A proline lay among the strands of this site on a Mss4-like protein from Mesangiospermae, in the company of a tyrosine, a methionine and many acidic side chains.

The target sequence was: MVNYMLYISGELENLTNFQPRGGVDDPDFTYYFKLKCENCGEVTEKETCVSLNETLPLPKKGTTNLIQKCKFCKREGTVTMIPGRGSPLTNDSSETGKYAPLMVFDCRGYEPLDFAFSSGWKAESMEGTKFEDIDLSGGDFAEYDEKGECPVMISNVRAMFKVVDLSKKNL

The starting design, a minibinder of 79 residues, was: SMEKLFKQLRKEIQELLDKEFLGKSFREIFRIFLLNMMKDHYYNNFTKEEKEEVDDALADIYKDFKAEYERREKELGLQ

Co-folded model of the target and the binder:
């Protein structure tokens, strides 16, 4: 069992509070990434998708968000999401190249990698104009904010998974 | 120079407007223009001061070309 924090970053021009549309714990936001089997090292061809509202029962007790059998070595593993530890990416953090924590994944038998930015994001302009339907599947977002009389843009979106220790009160 | 960049940007939005007028709204045209500007002119590499100058020029460009788009719609009887 290894806990991975998904960190995100990007270049926000005249935007702040970049996050999933329903907030950092948005139950409907879908995370897309690949899995590397810890036993045989094979990486999944297709991106796996998980969300907080999509759960599966475990044989004994509790739930998980994904049960995945490796196509090569047949070992079974799980991915379980742990909400409550994310924060929006702010304009200030973006300007200094920092990352924002978004979601913890309890991974058993797998290592997550290659997070893909898709749709379902939001941000707001420095003037308070809300953009609640941002699609980053093309890698970039741009719009003109008439209220602020300036462009708003998101580009160079980046993500990483990093091992974290949840015994700490705050990450 | 910034003056050369702004002249080039006006050329680019004019060409895009002429090409896409019938098939796209002005908001869609300007979105494509902004994405091209960011990619083709390396907007992310400008200093904060240069970005402010570009944003100021973009405000004038937006107003001028929105008016041109709307004038063309009126001339052709489009709504």
């Amino acid at each position: 069992m290894v806990n991975y924090m998904l960190y995100i970053s990007g270049e926000l021009e005249n935007l702040t509070n970049f996050q999933p549309r329903g907030g950092v714990d948005d139950p409907d936001f879908t995370y897309y990434f690949k899995l590397k089997c810890e036993n045989c090292g094979e990486v999944t061809e297709k991106e796996t998708c998980v969300s907080l509202n999509e759960t599966l029962p475990l044989p004994k007790k509790g739930t998980t968000n994904l049960i995945q059998k490796c196509k090569f070595c047949k070992r079974e593993g799980t991915v379980t999401m742990i909400p409550g530890r994310g924060s929006p990416l702010t304009n200030d953090s973006s300007e200094t190249g920092k990352y924002a924590p978004l979601m913890v994944f309890d991974c058993r038998g797998y290592e997550p990698l290659d997070f893909a930015f898709s749709s379902g994001w939001k941000a707001e302009s420095m003037e308070g104009t809300k953009f609640e339907d941002i699609d980053l599947s093309g890698g970039d977002f741009a719009e003109y904010d008439e209220k602020g009389e300036c462009p708003v843009m998101i580009s160079n979106v980046r993500a990483m998974f990093k091992v974290v220790d949840l015994s700490k009160k705050n990450l | 120079s910034m003056e050369k960049l702004f002249k080039q940007l006006r050329k680019e939005i004019q060409e895009l407007l002429d090409k896409e007028f019938l098939g796209k709204s002005f908001r869609e045209i300007f979105r494509i223009f902004l994405l091209n500007m960011m990619k083709d002119h390396y907007y992310n590499n400008f200093t904060k001061e240069e970005k402010e100058e570009v944003d100021d020029a973009l405000a004038d460009i937006y107003k001028d070309f929105k008016a041109e788009y709307e004038r063309r719609e009126k001339e052709l009887g489009l709504q």

The binder faced the site with its second and third helices and the loop between them. Each round made substitutions in the best design so far, called the template. All structures and changes in binding were predicted by computation, and none was checked by measurement.

Round 1 made R27K, R31V and L34Q, and predicted binding went down. The binder's Arg27 and Arg31 had both formed salt bridges with target Glu143, whereas Lys27 only grazed it and Val31 rested on Ala142. Gln34 hydrogen-bonded to the Glu143 backbone but gave up the leucine's packing on target Ala142 and Tyr144. Lost charge pairing and lost nonpolar contact may both have mattered.

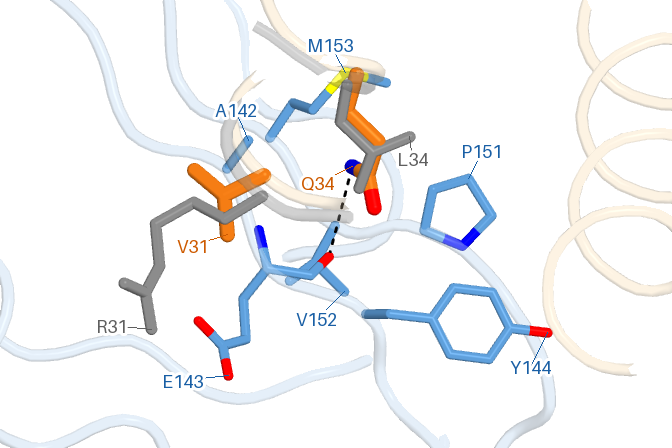
L34Q and R31V near target Ala142, Glu143, Tyr144 and Pro151, with old side chains gray, new ones orange and target residues blue. The close-ups each come from a single predicted structure, whose polar contacts are dashed; the text counts only contacts that most of the models share.

In round 2, D55Y strengthened predicted binding. Asp55, on the binder's third helix, had hydrogen-bonded to target Asn14 and touched Pro151. The tyrosine kept those contacts, added a hydrogen bond to Glu13 and packed against Asn14 and Cys150. A ring tipped with a hydroxyl plausibly suited this partly polar patch, and the variant became the template.

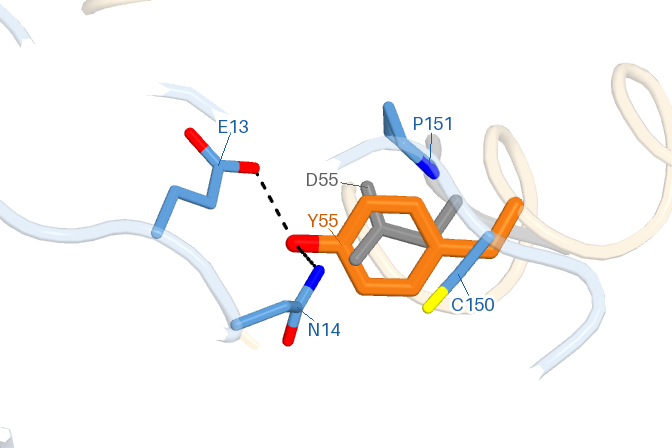
D55Y with target Glu13, Asn14, Cys150 and Pro151.

Round 3 introduced M38R, and the binder was expected to bind about as before. On the second helix, Arg38 kept the methionine's contact with target Met153, reached Ser155 and formed a salt bridge with Asp140, while binder Leu35 lost touch with target Phe141. An exposed ion pair may barely repay the cost of displacing water. The template kept Met38.

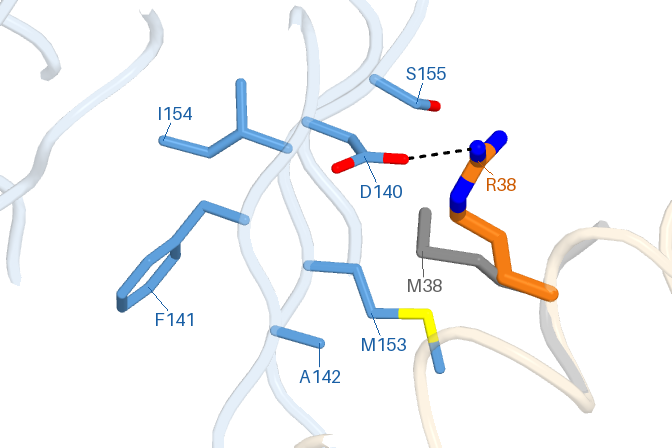
M38R beside target Asp140, Met153 and Ser155.

In the modelled complex of round 4, the R31H variant bound far less favorably than the template. The salt bridge to target Glu143 gave way to a hydrogen bond with the Ala142 backbone. Histidine is shorter than arginine and usually uncharged, so this lone substitution suggested that binder position 31 needed reach and positive charge.

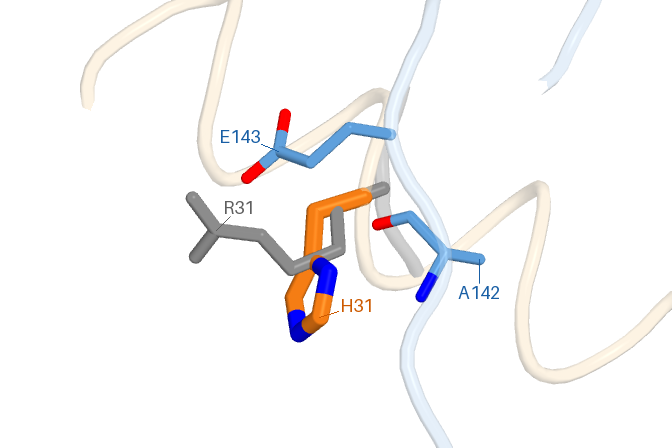
R31H with target Ala142 and Glu143.

Predicted affinity for the round 5 variant, R31D with Y62L, fell steeply. The binder could not be placed reliably, so its new contacts were unknown. Asp31 put a negative charge where arginine had paired with target Glu143, and Leu62 lacked the ring and hydroxyl with which tyrosine had engaged target Tyr144 and Glu146. Either change could have been costly.

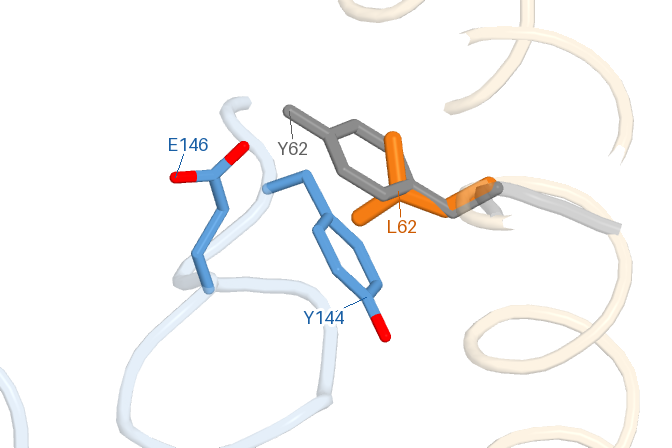
Y62L near target Tyr144 and Glu146, with the variant laid onto the earlier design's pose.

For R27K with F30L in round 6, the computed verdict was that binding worsened. Lys27 still bridged to target Glu143, Leu30 still lay against target Tyr144, and binder Lys39 even gained a salt bridge with target Asp140. The contacts did not explain the decline.

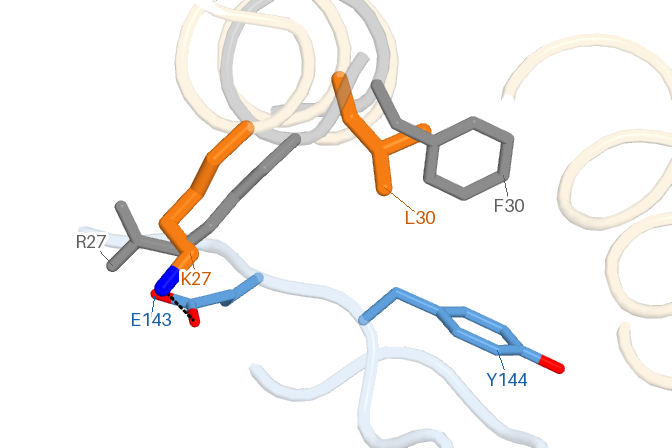
R27K and F30L with target Glu143 and Tyr144.

When round 7 made R27N and Y55D, predicted binding dropped sharply. The short, neutral Asn27 lost the salt bridge to target Glu143 and found no other lasting partner. Asp55 held on to target Asn14 and Pro151 but let go of Glu13 and Cys150. Both helices had given up contacts, and their shares of the loss could not be separated.

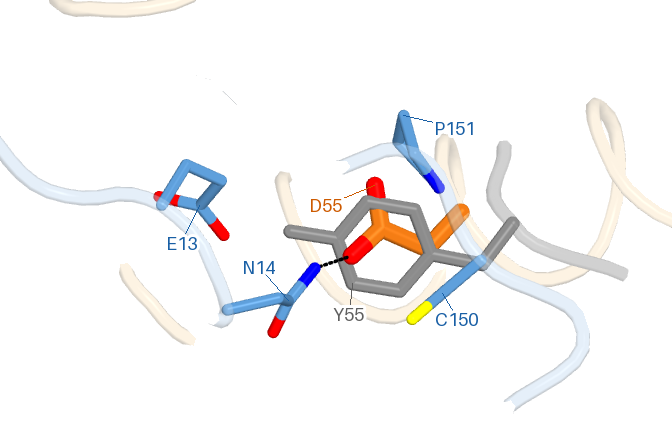
Y55D beside target Glu13, Asn14, Cys150 and Pro151.

In round 8, L34D with Y55M weakened modelled binding. Binder Leu34 had lain across target Glu143, Tyr144, Pro151 and Met153, whereas Asp34 met only Ala142 and Met153. Met55 packed against the target but made neither of the tyrosine's hydrogen bonds, and binder Lys51 switched its salt bridge from target Glu13 to Glu11. A carboxylate probably fitted poorly on a nonpolar patch bordered by acids.

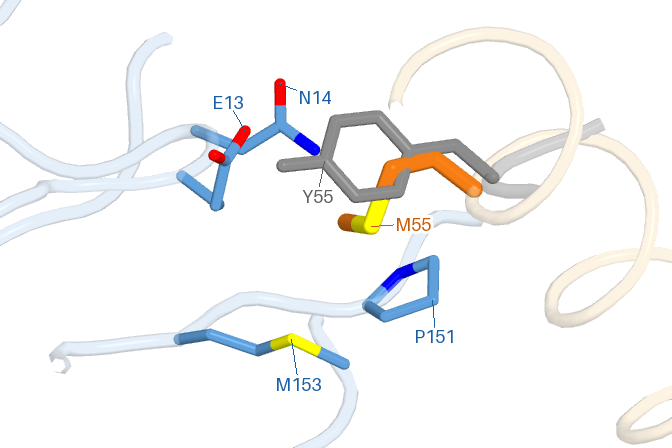
Y55M near target Glu13, Asn14, Pro151 and Met153, with the old binder laid onto the new pose.

Given R31N and L34Y in round 9, the binder was expected to bind much less readily. No trustworthy arrangement of the complex emerged. Asparagine could not supply the charge that had paired with target Glu143, and tyrosine may have been too bulky for the leucine's place.

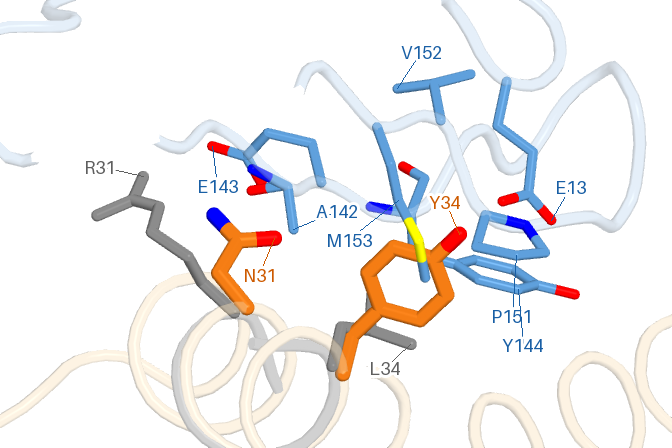
L34Y and R31N near target Glu143, Tyr144, Pro151 and Met153, with the variant overlaid on the earlier design's pose.

In the models of round 10, the variant with K24M, M38R and E53K bound more favorably than the template. Arg38 again added a salt bridge with target Asp140 and packing on Ser155. Binder positions 24, in a loop, and 53, on the third helix, had no persistent target contact before or after. Since M38R alone had made little difference, the other substitutions presumably contributed, perhaps through the binder's fold or its distribution of charge. All three were carried forward.

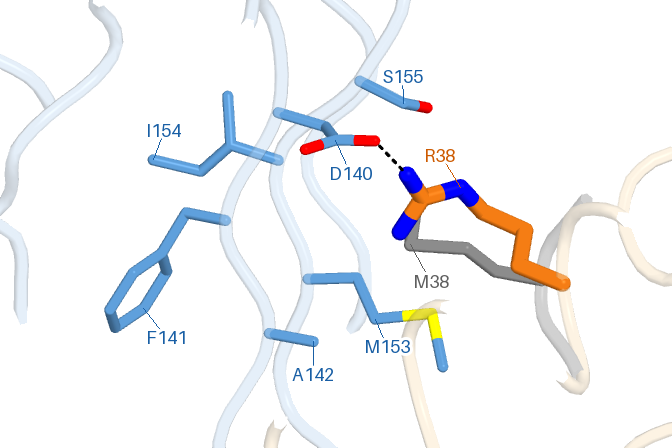
M38R with target Asp140, Phe141, Met153 and Ser155.

Predicted affinity for the round 11 combination of R27K, Y43W and L58Y went down. Lys27 still paired with target Glu143, and Tyr58 still met Pro151. In the binder's loop, however, Tyr43 had hydrogen-bonded to target Glu13 and leaned on Met153, while Trp43 merely brushed Glu13. Binder Lys51 also lost its bridge to Glu13 and Leu34 lost some packing, so the larger rings may have disturbed the fit.

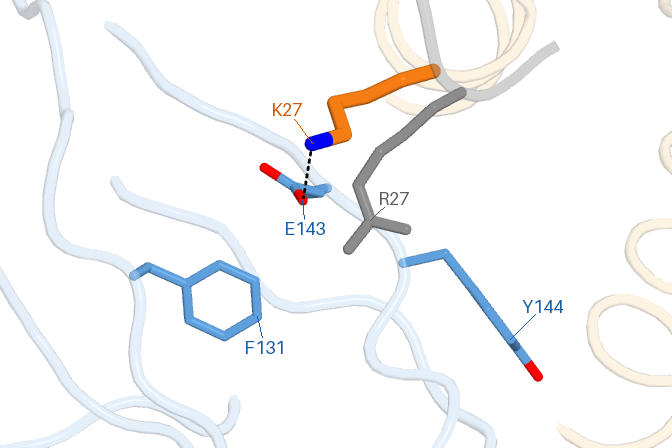
R27K with target Phe131, Glu143 and Tyr144.

The computed verdict on R27H, L34Y and L58K in round 12 was much worse binding. With no dependable pose, only the old contacts offered clues. Histidine was unlikely to maintain the salt bridge to target Glu143, and the binder leucines that had covered target Pro151 were exchanged for a bulky ring and a charge.

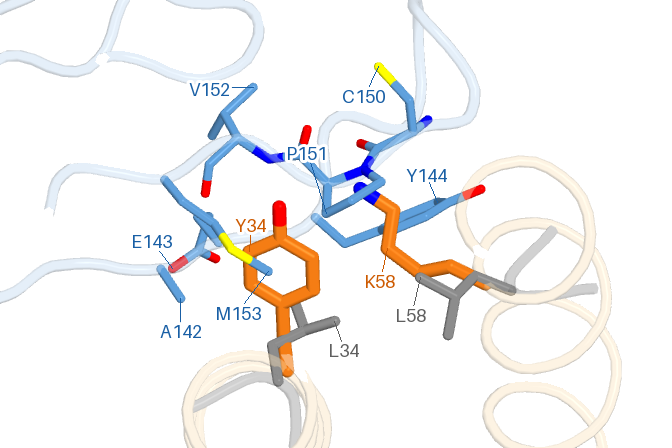
L34Y and L58K around target Tyr144, Pro151 and Met153, with the variant laid onto the earlier design's pose.

When round 13 made F30M and L35K, predicted binding stayed about level. Met30 took over the phenylalanine's contact with target Tyr144. Lys35 lay along target Asp140, Phe141 and Ala142 as leucine had, and added a salt bridge to Asp140. Lost packing by binder Arg27 and Leu34 may have offset that addition, and neither substitution was kept.

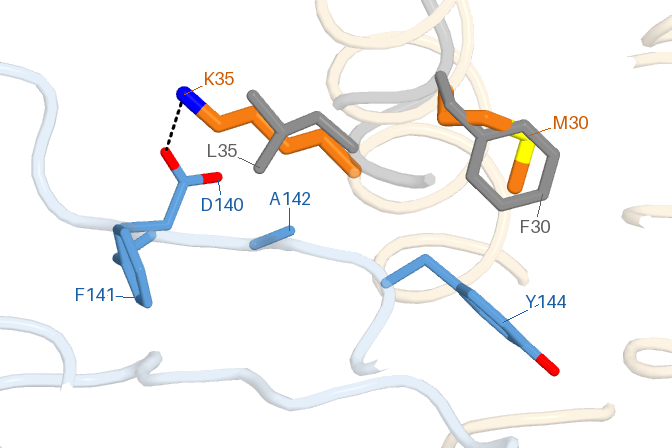
L35K and F30M with target Asp140, Phe141, Ala142 and Tyr144.

In round 14, R27Q with L35Y left predicted binding essentially unchanged. Gln27 lost the salt bridge to target Glu143. Tyr35 preserved the leucine's packing and hydrogen-bonded to the target backbone at Ala142, as binder Arg38 now did at Phe141. These bonds may have compensated for the missing charge. The template stayed as it was.

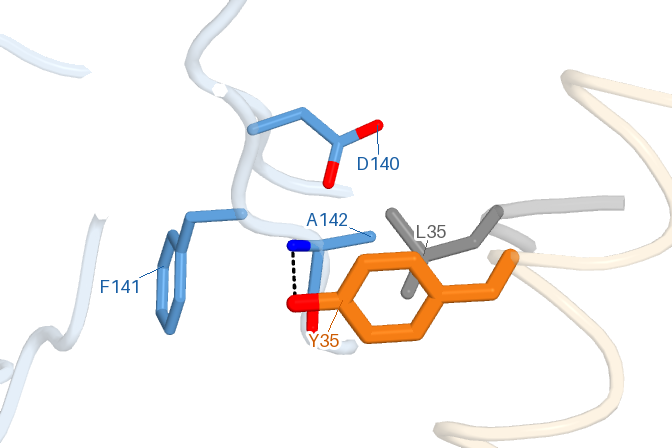
L35Y beside target Asp140, Phe141 and Ala142.

Carrying L58H in round 15, the binder was predicted to bind less readily. Both side chains rested on target Pro151, so no lost contact accounted for the result. The nonpolar proline ring may simply have been better matched by leucine than by the more polar histidine.

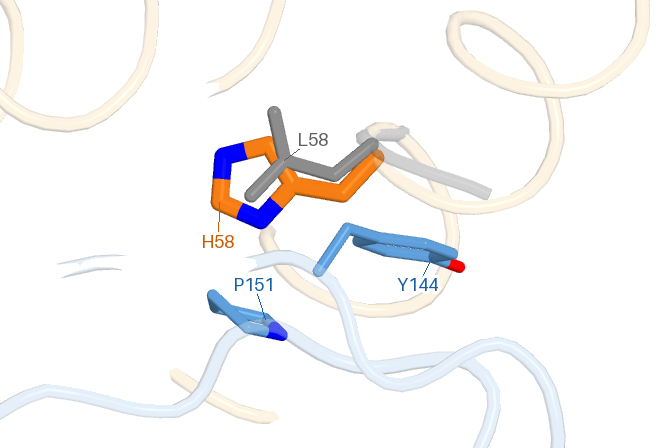
L58H with target Tyr144 and Pro151.

As modelled in round 16, the Y55F variant bound less favorably than the template. Removing the hydroxyl abolished the hydrogen bonds to target Glu13 and Asn14, and the ring left Cys150 while staying on Pro151. This suggested that binder position 55 benefited from a hydrogen-bonding group, which a bare ring could not offer.

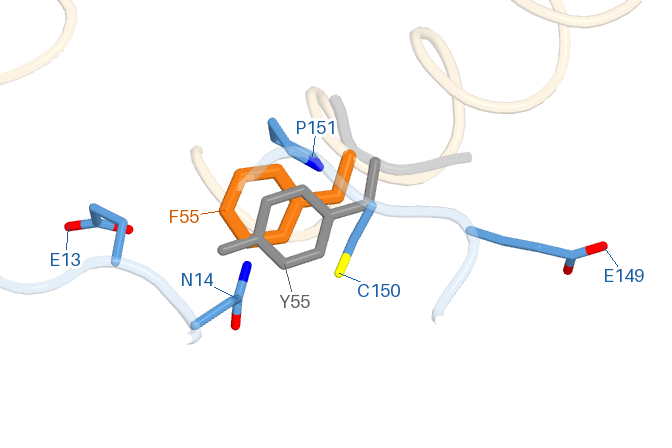
Y55F near target Glu13, Asn14, Cys150 and Pro151.

Predicted affinity for R31Y, Y43G and A59P together, in round 17, fell by a wide margin. Tyr31 lay along target Phe141 to Glu143 without a salt bridge, and Gly43 had no side chain to offer target Glu13 or Met153. Pro59 touched target Glu149, but proline tends to distort helices, and nearby binder Tyr55 lost its hydrogen bond to target Asn14. Any of these changes could have hurt.

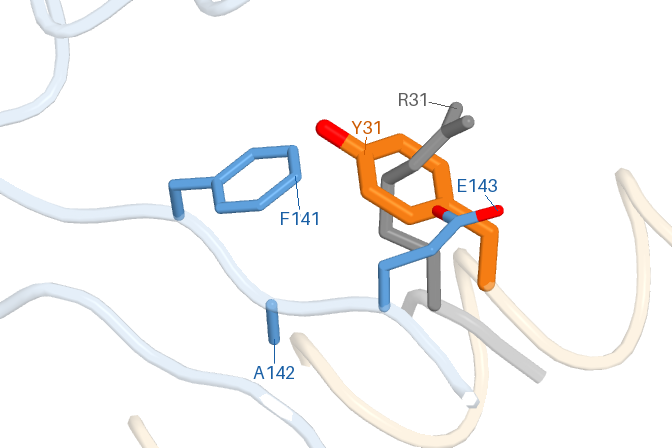
R31Y with target Phe141, Ala142 and Glu143.

For F30M with Y55D in round 18, the computed verdict was improved binding, and both were kept. Met30 stayed against target Tyr144, and Asp55 retained Asn14 and Pro151 while giving up Glu13 and Cys150. Elsewhere, binder Asn44 gained hydrogen bonds to target Glu11 and Ser155, and binder Lys51 settled against Glu13, although Tyr43 lost its hydrogen bond there. The contacts did not fully explain why aspartate fared well after losing to tyrosine in round 2; its value apparently depended on the surrounding sequence.

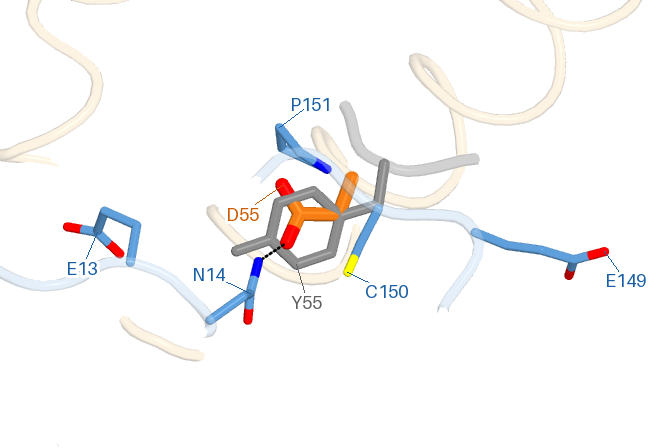
Y55D with target Glu13, Asn14, Glu149, Cys150 and Pro151.

The round 18 design was the best overall, with predicted binding far better than the start's. It carried K24M, F30M, M38R and E53K, position 55 having returned to aspartate.

Its sequence was: SMEKLFKQLRKEIQELLDKEFLGMSFREIMRIFLLNMRKDHYYNNFTKEEKEKVDDALADIYKDFKAEYERREKELGLQ

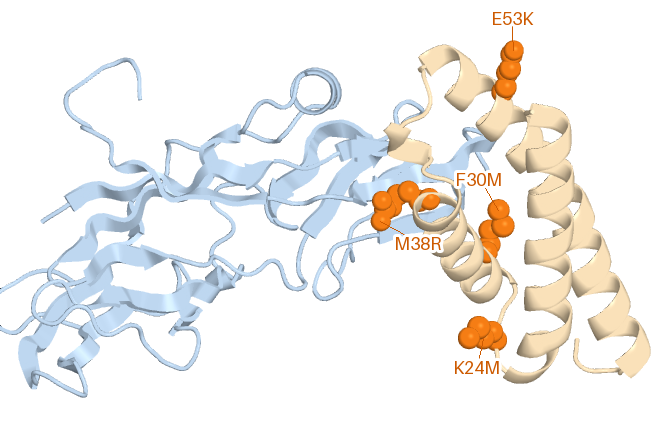
The whole final complex, with the target pale blue, the binder pale orange and the side chains that differ from the start as orange spheres.

Overall, the predictions favored a binder with nonpolar side chains over the target's Tyr144, Pro151 and Met153, and positive charges facing the surrounding acids. The clearest preferences were for Arg31, paired with target Glu143, and Leu58, against target Pro151. Leu34 also appeared important, though it was never replaced alone. The second helix was more permissive elsewhere: in particular combinations it accepted methionine at 30, lysine or tyrosine at 35, and glutamine at 27, although every other variant lacking Arg27 fared worse. Arg38 reached target Asp140 but accompanied a gain only alongside Met24 and Lys53.

Around that center, the favored designs offered hydrogen bonds and ion pairs. Binder position 55 bonded to target Asn14 through aspartate or tyrosine, binder Tyr43 and Lys51 faced target Glu13, and binder Tyr62 and Lys66 engaged target Glu146. The predictions argued against removing the charge at 31, putting a polar residue at 58 or leaving 55 unable to hydrogen-bond. Less directly, they also disfavored polar or bulky residues at 34, replacement of Tyr43 or Tyr62, and a proline within the third helix.